Fitting a minibinder to bacterial arsenate reductase

This site on bacterial arsenate reductase posed a chemical problem: how to cover an oily surface with charges scattered around it. Leucines and a methionine lay along its helices, with arginine, lysine and glutamate close by and strands to one side. Burying greasy side chains is generally favorable, but stripping water from a polar group is costly unless it finds a new partner.

The target sequence: MRRFHILFLCTHNSSRSILAEAIASTHPSQMFIAHSAGSSPGMAVNPFAAELAMEMGYPASKLRSKSWDEFEKTDSPKMDFIITVCDSAAGEICPVWPGNPITAHWGFPDPSQVTGSDEIKRQAFREVMMGIRLRMDLLASLPLGKLDSMSMQQELKKLAQPSI

The starting binder, 88 residues long: MSQLEQLRELRRRLQRVGGNRWEFDKITVEAAILVFEIAGDDDEELFAVALNLFFAFMFGKLTQEDLARGIERAIRLLKEKIRRERRQ

Here is the predicted structure of the unmutated complex.
Amino acid sequence: MRRFHILFLCTHNSSRSILAEAIASTHPSQMFIAHSAGSSPGMAVNPFAAELAMEMGYPASKLRSKSWDEFEKTDSPKMDFIITVCDSAAGEICPVWPGNPITAHWGFPDPSQVTGSDEIKRQAFREVMMGIRLRMDLLASLPLGKLDSMSMQQELKKLAQPSI
Amino acid sequence: MSQLEQLRELRRRLQRVGGNRWEFDKITVEAAILVFEIAGDDDEELFAVALNLFFAFMFGKLTQEDLARGIERAIRLLKEKIRRERRQ
Repeated sequence: MRRFHILFLCTHNSSRSILAEAIASTHPSQMFIAHSAGSSPGMAVNPFAAELAMEMGYPASKLRSKSWDEFEKTDSPKMDFIITVCDSAAGEICPVWPGNPITAHWGFPDPSQVTGSDEIKRQAFREVMMGIRLRMDLLASLPLGKLDSMSMQQELKKLAQPSI
Repeated sequence: MSQLEQLRELRRRLQRVGGNRWEFDKITVEAAILVFEIAGDDDEELFAVALNLFFAFMFGKLTQEDLARGIERAIRLLKEKIRRERRQ
């Protein structure tokens, strides 16, 4: 039984992709080895993202903004899934990722742009967290080991057409 | 509550969803997870329904009509599965 590598991308890797890494890493299914990265890192992790991640039990020592260049190297883990979590990253030219991962775009509003009290800001981060958690719950419900087969590729081709 | 009644409740919730995006997303995720559970390892038709909901939600355009059709198909297939098991 193997676990699945999932890479969450956002431009700065400070907020939404940090939350996604924490949610997937602490998911009760234990199905995922999660990472996050950005095209233009260099900003500190947002303190509200860090607060929520630590509330989930994710170690503060693992919270850092990183370049997606770390995941292009030949000795890097190959990703099973790559998920863009912000709209700004969707327009960027992505590297060719080793391992031919399944890609998706889960656009969420930027909670770091919310103004107001700390509680208003925390609520904005919680709403993003809830959207990510719903999607992780669904992904974890799949028998993903069976989806590596020829059957999965055939089912993905069928999903390019409307259901009856 | 039985799995069949759980699917029927999701159908009722969808009929009442009224454009609420969070409720629509929750119904979708709950429906897909439930259908994966019903399918288990051995029901390819139910598995395909769940996978279709999964990929339409995650990667595509899932309309309220599409979700309603997916839930109805799951109900029909579960009724057929129950009838087959009673005949054995």

Every structure and binding outcome here was computed, and none was measured. The binder met the target mainly through its second helix, including positions 22 to 36, and its third, including positions 47 to 59. A script chose the swaps, making each candidate from the running best, which at first was the starting binder.

The first candidate combined F36Q and F54Y. The binder's Phe36 had rested on the target's Ser141 and Leu142, and its Phe54 on Leu138, Leu139 and Leu142. Against the running best, the variant lost on predicted affinity. No reliable pose emerged, so its contacts were unknown. Both swaps brought polar groups toward leucines, a plausible cost.

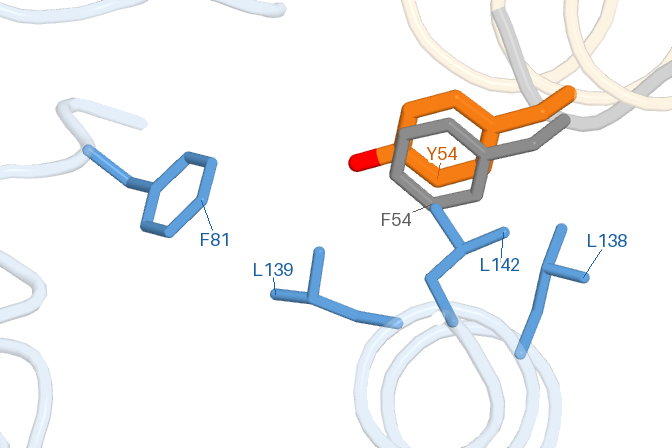
F54Y beside the target's Leu138, Leu139 and Leu142, with old side chains gray, new ones orange and target residues blue in all close-ups. Only one of the repeated predictions is pictured each time, with dashes for its possible hydrogen bonds; some don't hold up in repeat predictions, and the text doesn't count them.

Next came V29L and F54N. The binder's Val29 had touched the target's Leu134 and Leu138, beside the leucines under Phe54. Predicted binding suffered, and the complex could not be modelled with confidence. Asparagine probably left those leucines poorly covered, though the longer side chain at 29 may also have interfered.

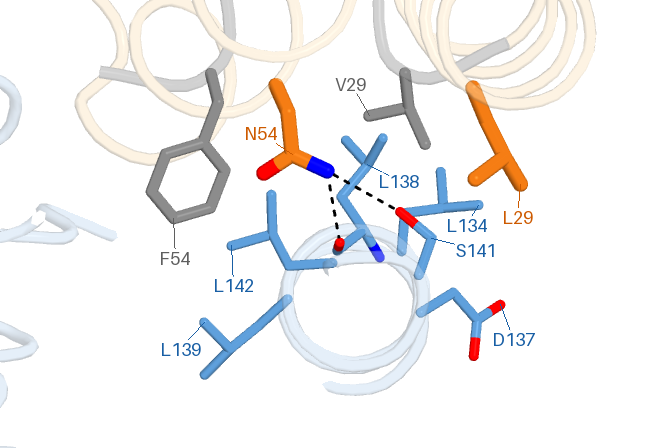
F54N and V29L near the target's Leu134, Leu138, Leu139 and Leu142.

I33K and F57Q replaced the binder's Ile33, which lay against the target's Asp137, Leu138 and Ser141, and Phe57, which lay against Arg135 and Leu138. The computed call was that binding was sharply down. The pose was uncertain. Lysine might have paired with Asp137, but both swaps withdrew hydrophobic cover from Leu138, which perhaps mattered more.

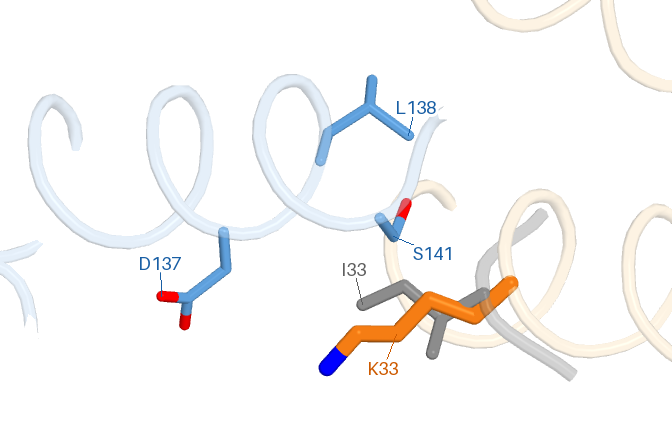
I33K with the target's Asp137, Leu138 and Ser141.

F54Y returned with F57W, enlarging two binder rings that shared the target's Leu138. Modelled binding was likely far worse than that of the running best, with no dependable pose. The drop exceeded that of the earlier F54Y candidate, hinting that tryptophan was too bulky at 57, although that comparison also differed at 36.

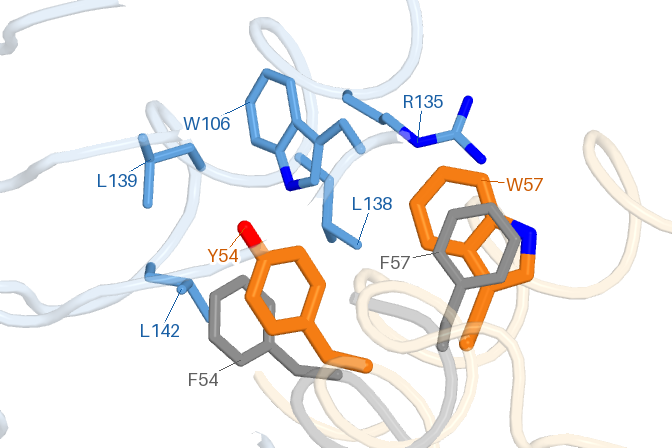
F54Y and F57W among the target's Trp106, Arg135, Leu138, Leu139 and Leu142.

K26L and F36M altered the binder's contacts with the target's Leu134 and with Ser141 and Leu142, respectively. The variant roughly tied on predicted affinity, and the running best stayed. Leu26 only grazed Leu134, and Met36 only grazed Leu142. Light nonpolar contact seemed sufficient at these positions.

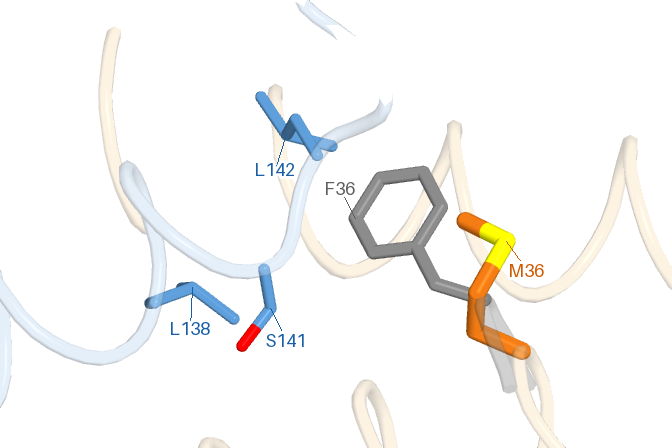
F36M near the target's Leu138, Ser141 and Leu142.

W22I and F57M removed two binder aromatics, Trp22 from the target's Met130 and Leu134, and Phe57 from Arg135 and Leu138. Computed binding was essentially unaffected, and neither swap was kept. Ile22 brushed Glu127, Met130 and Leu134, while Met57 preserved both of the old ring's contacts. Apparently neither position strictly required a ring.

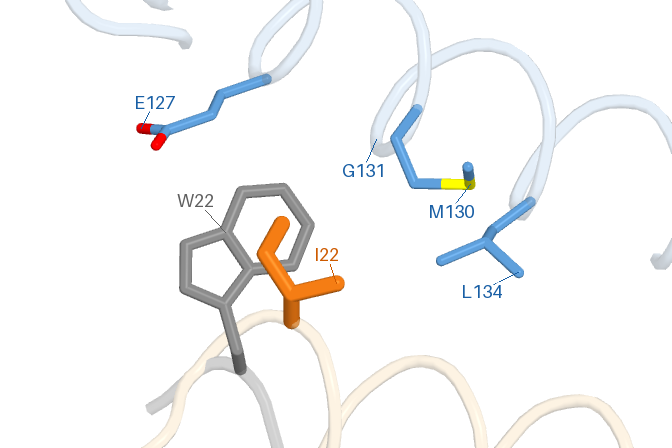
W22I by the target's Glu127, Met130, Gly131 and Leu134.

W22F and F57Y put different aromatics at those same two contacts. This time the prediction had binding down, and no trustworthy pose was found. Since aliphatic replacements had been tolerated, aromatic character alone was evidently insufficient. The tyrosine hydroxyl may have been unwelcome near Leu138, or phenylalanine may have fitted poorly at 22.

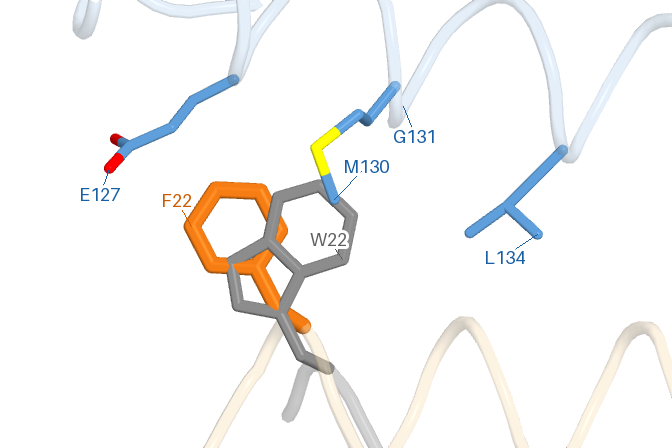
W22F facing the target's Met130 and Leu134.

W22T and V29S changed two binder residues that both leaned on the target's Leu134. Binding was expected to be weaker than that of the running best. The placement of the binder was unresolved, but two smaller, hydroxyl-bearing side chains would plausibly leave that leucine and its neighbors exposed.

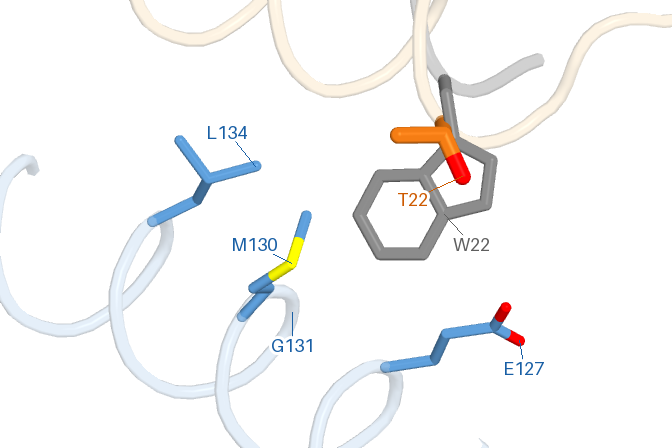
W22T opposite the target's Met130 and Leu134.

F55Y came with F57V. The binder's Phe55 had sat on the target's Leu156 and Leu159, and Phe57 on Arg135 and Leu138. The variant came out about level on predicted affinity and was set aside. Both new residues kept the old partners. Position 55 apparently had room for a hydroxyl, and valine, like methionine, seemed oily enough for 57.

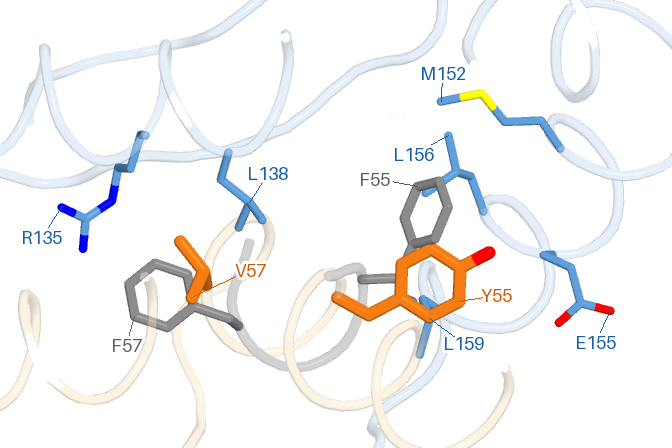
F55Y and F57V with the target's Arg135, Leu138, Leu156 and Leu159.

F36T and F57S exchanged the binder's rings over the target's Leu142 and Leu138 for small alcohols. Modelled binding suffered, and no convincing pose remained. Methionine had been tolerated at each position, so lost hydrophobic surface was a likelier explanation than lost aromaticity.

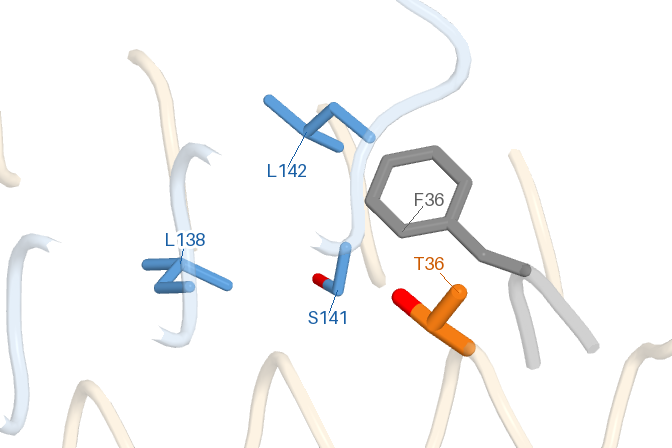
F36T beside the target's Leu138, Ser141 and Leu142.

A48E and N52W changed two residues of the binder's third helix that had made no consistent contact with the target. The computed call was that binding was up, and this became the running best. Glu48 formed a salt bridge with the target's Lys158, despite lying near the like-charged Glu155, and Trp52 reached Ile164. Elsewhere, the binder's Ala32 picked up Leu138, Phe55 gained Met152, and Phe59 gained Leu156. Widening the interface probably helped, though neither swap was tested alone.

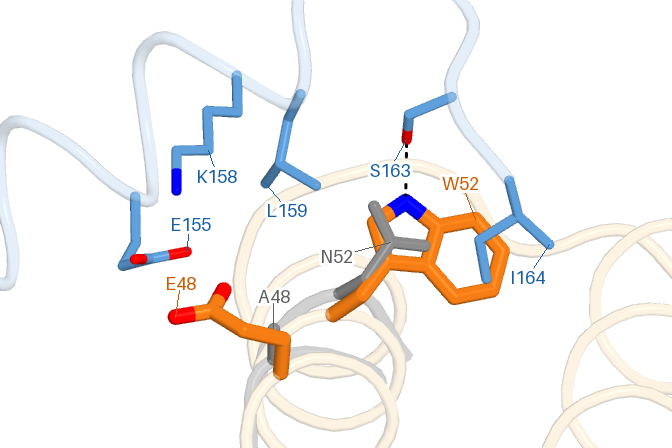
A48E and N52W near the target's Glu155, Lys158, Leu159 and Ile164.

K26Q and E48P followed, replacing the binder's lysine on the target's Leu134 and its glutamate paired with Lys158. Predicted binding was likely worse than that of the running best. Gln26 hardly met Leu134, Pro48 had no lasting contact, and the binder's Phe47 left Pro143. The missing salt bridge could explain this, as could proline's tendency to disrupt helices.

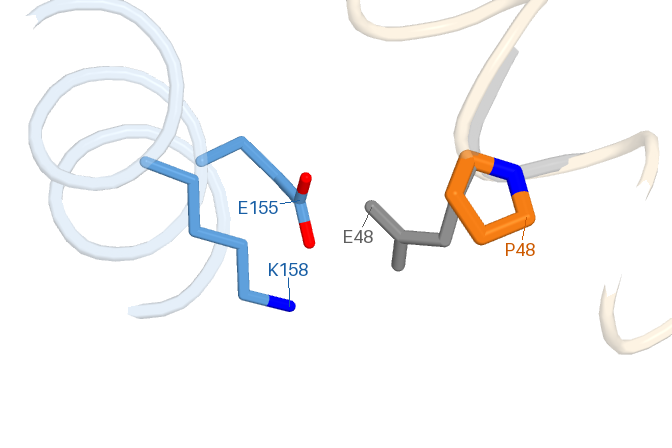
E48P with the target's Glu155 and Lys158.

L51I and F57E altered the binder's Leu51, which rested against the target's Glu155, and Phe57, over Arg135 and Leu138. The variant lost heavily on predicted affinity and gave no credible pose. Whatever Arg135 might offer a glutamate, burying charge beside Leu138 was probably costly. The changed branching at 51 may have contributed.

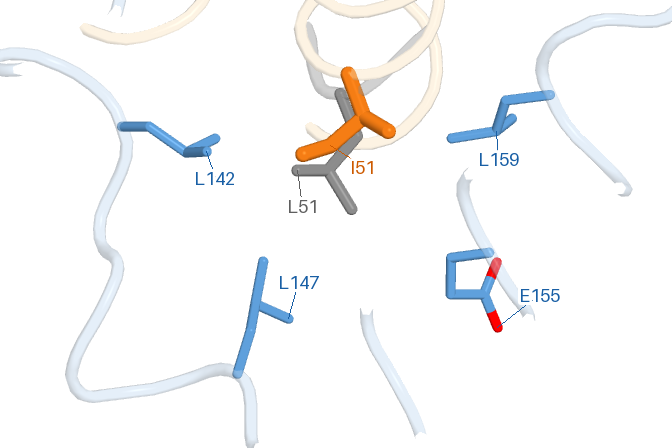
L51I among the target's Leu142, Leu147, Glu155 and Leu159.

R21Q and A32I changed the binder's Arg21, which had no regular target partner, and Ala32, which touched Leu138. Computed binding improved, and both swaps were carried forward. Gln21 remained unengaged, while Ile32 stayed on Leu138, plausibly filling space that alanine had left. Its share of the gain was uncertain, and three binder contacts disappeared: Lys26 with Leu134, Ile33 with Ser141, and Phe47 with Pro143.

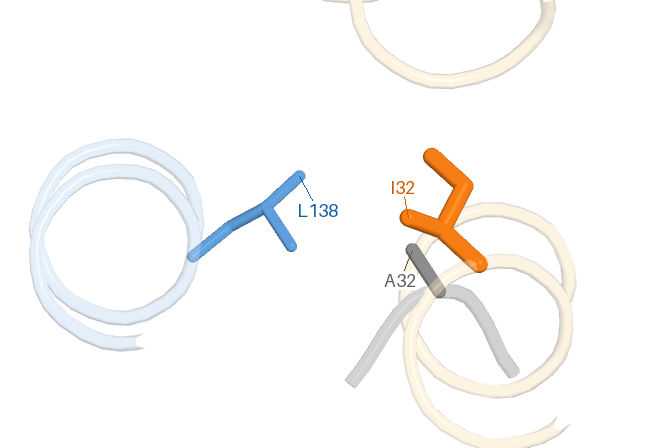
A32I against the target's Leu138.

I32F and R69K changed that isoleucine on the target's Leu138 and an arginine in the binder's fourth helix that just reached Ile164. The prediction had binding steeply down, without a settled pose. A rigid ring may have overfilled a space that accommodated alanine and isoleucine. The conservative swap at 69 seemed the less likely cause.

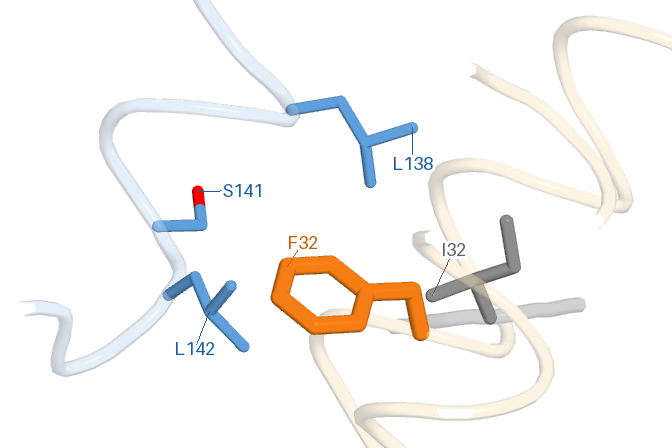
I32F near the target's Leu138, Ser141 and Leu142.

M58L was paired with R69F. The binder's Met58 had nestled among the target's Trp106, Arg135, Leu138 and Leu139, with a backbone hydrogen bond to Trp106, while Arg69 skimmed Ile164. Binding was expected to be much weaker than that of the running best. Leu58 touched Ala104 and Trp106 and made a backbone hydrogen bond with His105, but lost the three helical partners. Phe69 found no steady partner, and the binder's Phe59 lost Phe81 and Ile102. Branched leucine perhaps lacked methionine's reach, although both poor candidates involving 69 left that position suspect too.

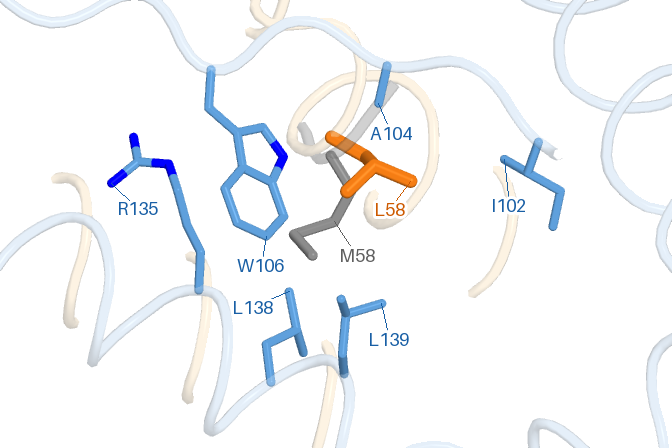
M58L among the target's Ala104, Trp106, Arg135, Leu138 and Leu139.

W22L and D25M replaced the binder's tryptophan on the target's Met130 and Leu134 and its aspartate salt-bridged to Arg135. The variant lost on predicted affinity. Leu22 held only Met130, while Met25 lay against Phe108, Gly131 and Arg135. The binder's Val29 lost Leu134, though Lys26 regained it and Phe57 made a backbone hydrogen bond to Arg135. The new contacts may not have repaid the lost charge pair and reduced cover at 22.

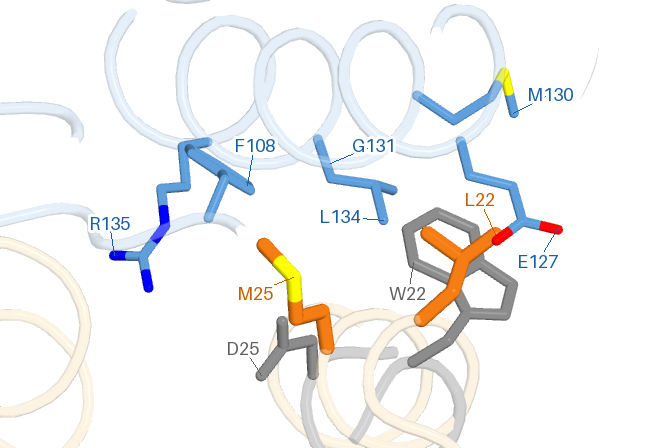
W22L and D25M with the target's Phe108, Met130, Gly131, Leu134 and Arg135.

E30D and F59N changed the binder's Glu30, which had no stable target contact, and Phe59, which touched Phe81, Ile102, Ala104 and Leu156. Modelled binding improved, making this the running best. Asp30 remained uninvolved, and Asn59 only brushed Thr103, Ala104 and His105. The binder's Met58 gained Ala104 but gave up Arg135, Leu138 and its hydrogen bond to Trp106, while Ile33 regained Ser141 and Phe36 reached Pro143. The binder may have settled differently against the strand, but the contacts did not clearly explain the gain.

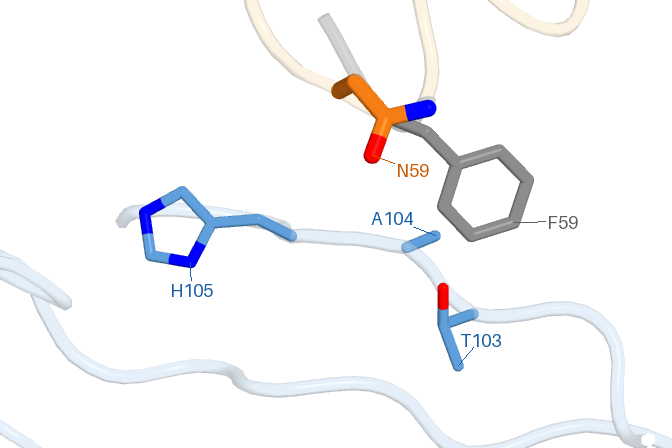
F59N by the target's Thr103, Ala104 and His105, with the old binder laid onto the new pose.

That candidate was the overall best, carrying R21Q, E30D, A32I, A48E, N52W and F59N. It had a confidently modelled interface and was predicted to bind far better than the start.

Its sequence: MSQLEQLRELRRRLQRVGGNQWEFDKITVDAIILVFEIAGDDDEELFEVALWLFFAFMNGKLTQEDLARGIERAIRLLKEKIRRERRQ

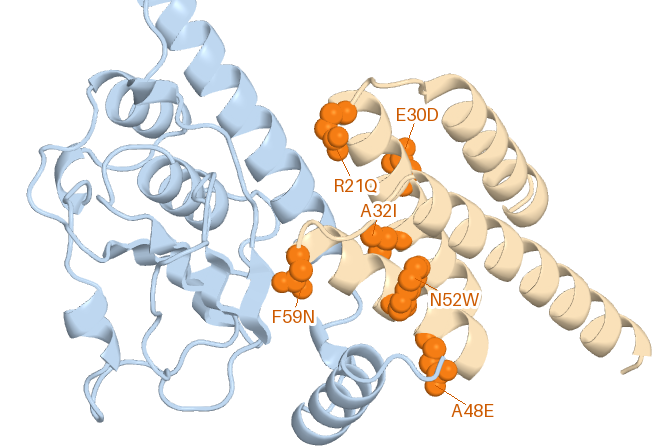
The whole final complex, with the target pale blue, the binder pale orange and side chains that differ from the start as orange spheres.

Although paired swaps left individual effects uncertain, the predictions favored a close-fitting hydrophobic cover for the target's Leu138 and neighboring leucines. The binder supplied it through Val29, Ile32, Ile33, Phe54 and Phe57, flanked by Trp22 and Phe36. Isoleucine was the preferred size at 32 and phenylalanine the safest choice at 54, while 57 tolerated methionine or valine and 36 tolerated methionine. Aromatics at 52 and 55 covered the target's Leu159, with 55 also on Leu156. The flexible Met58 lay against Ala104, Trp106 and Leu139 and bonded backbone to backbone with His105, and its neighbor at 59 could be small and polar.

Around that core, the predictions favored acidic binder residues facing the target's positive charges: Asp25 with Arg135, Glu48 with Lys158, and the untested Asp41 with Lys146. They disfavored candidates with polar side chains at 29, 33, 36, 54 or 57, oversized rings at 32 or 57, leucine at 58, or proline at 48.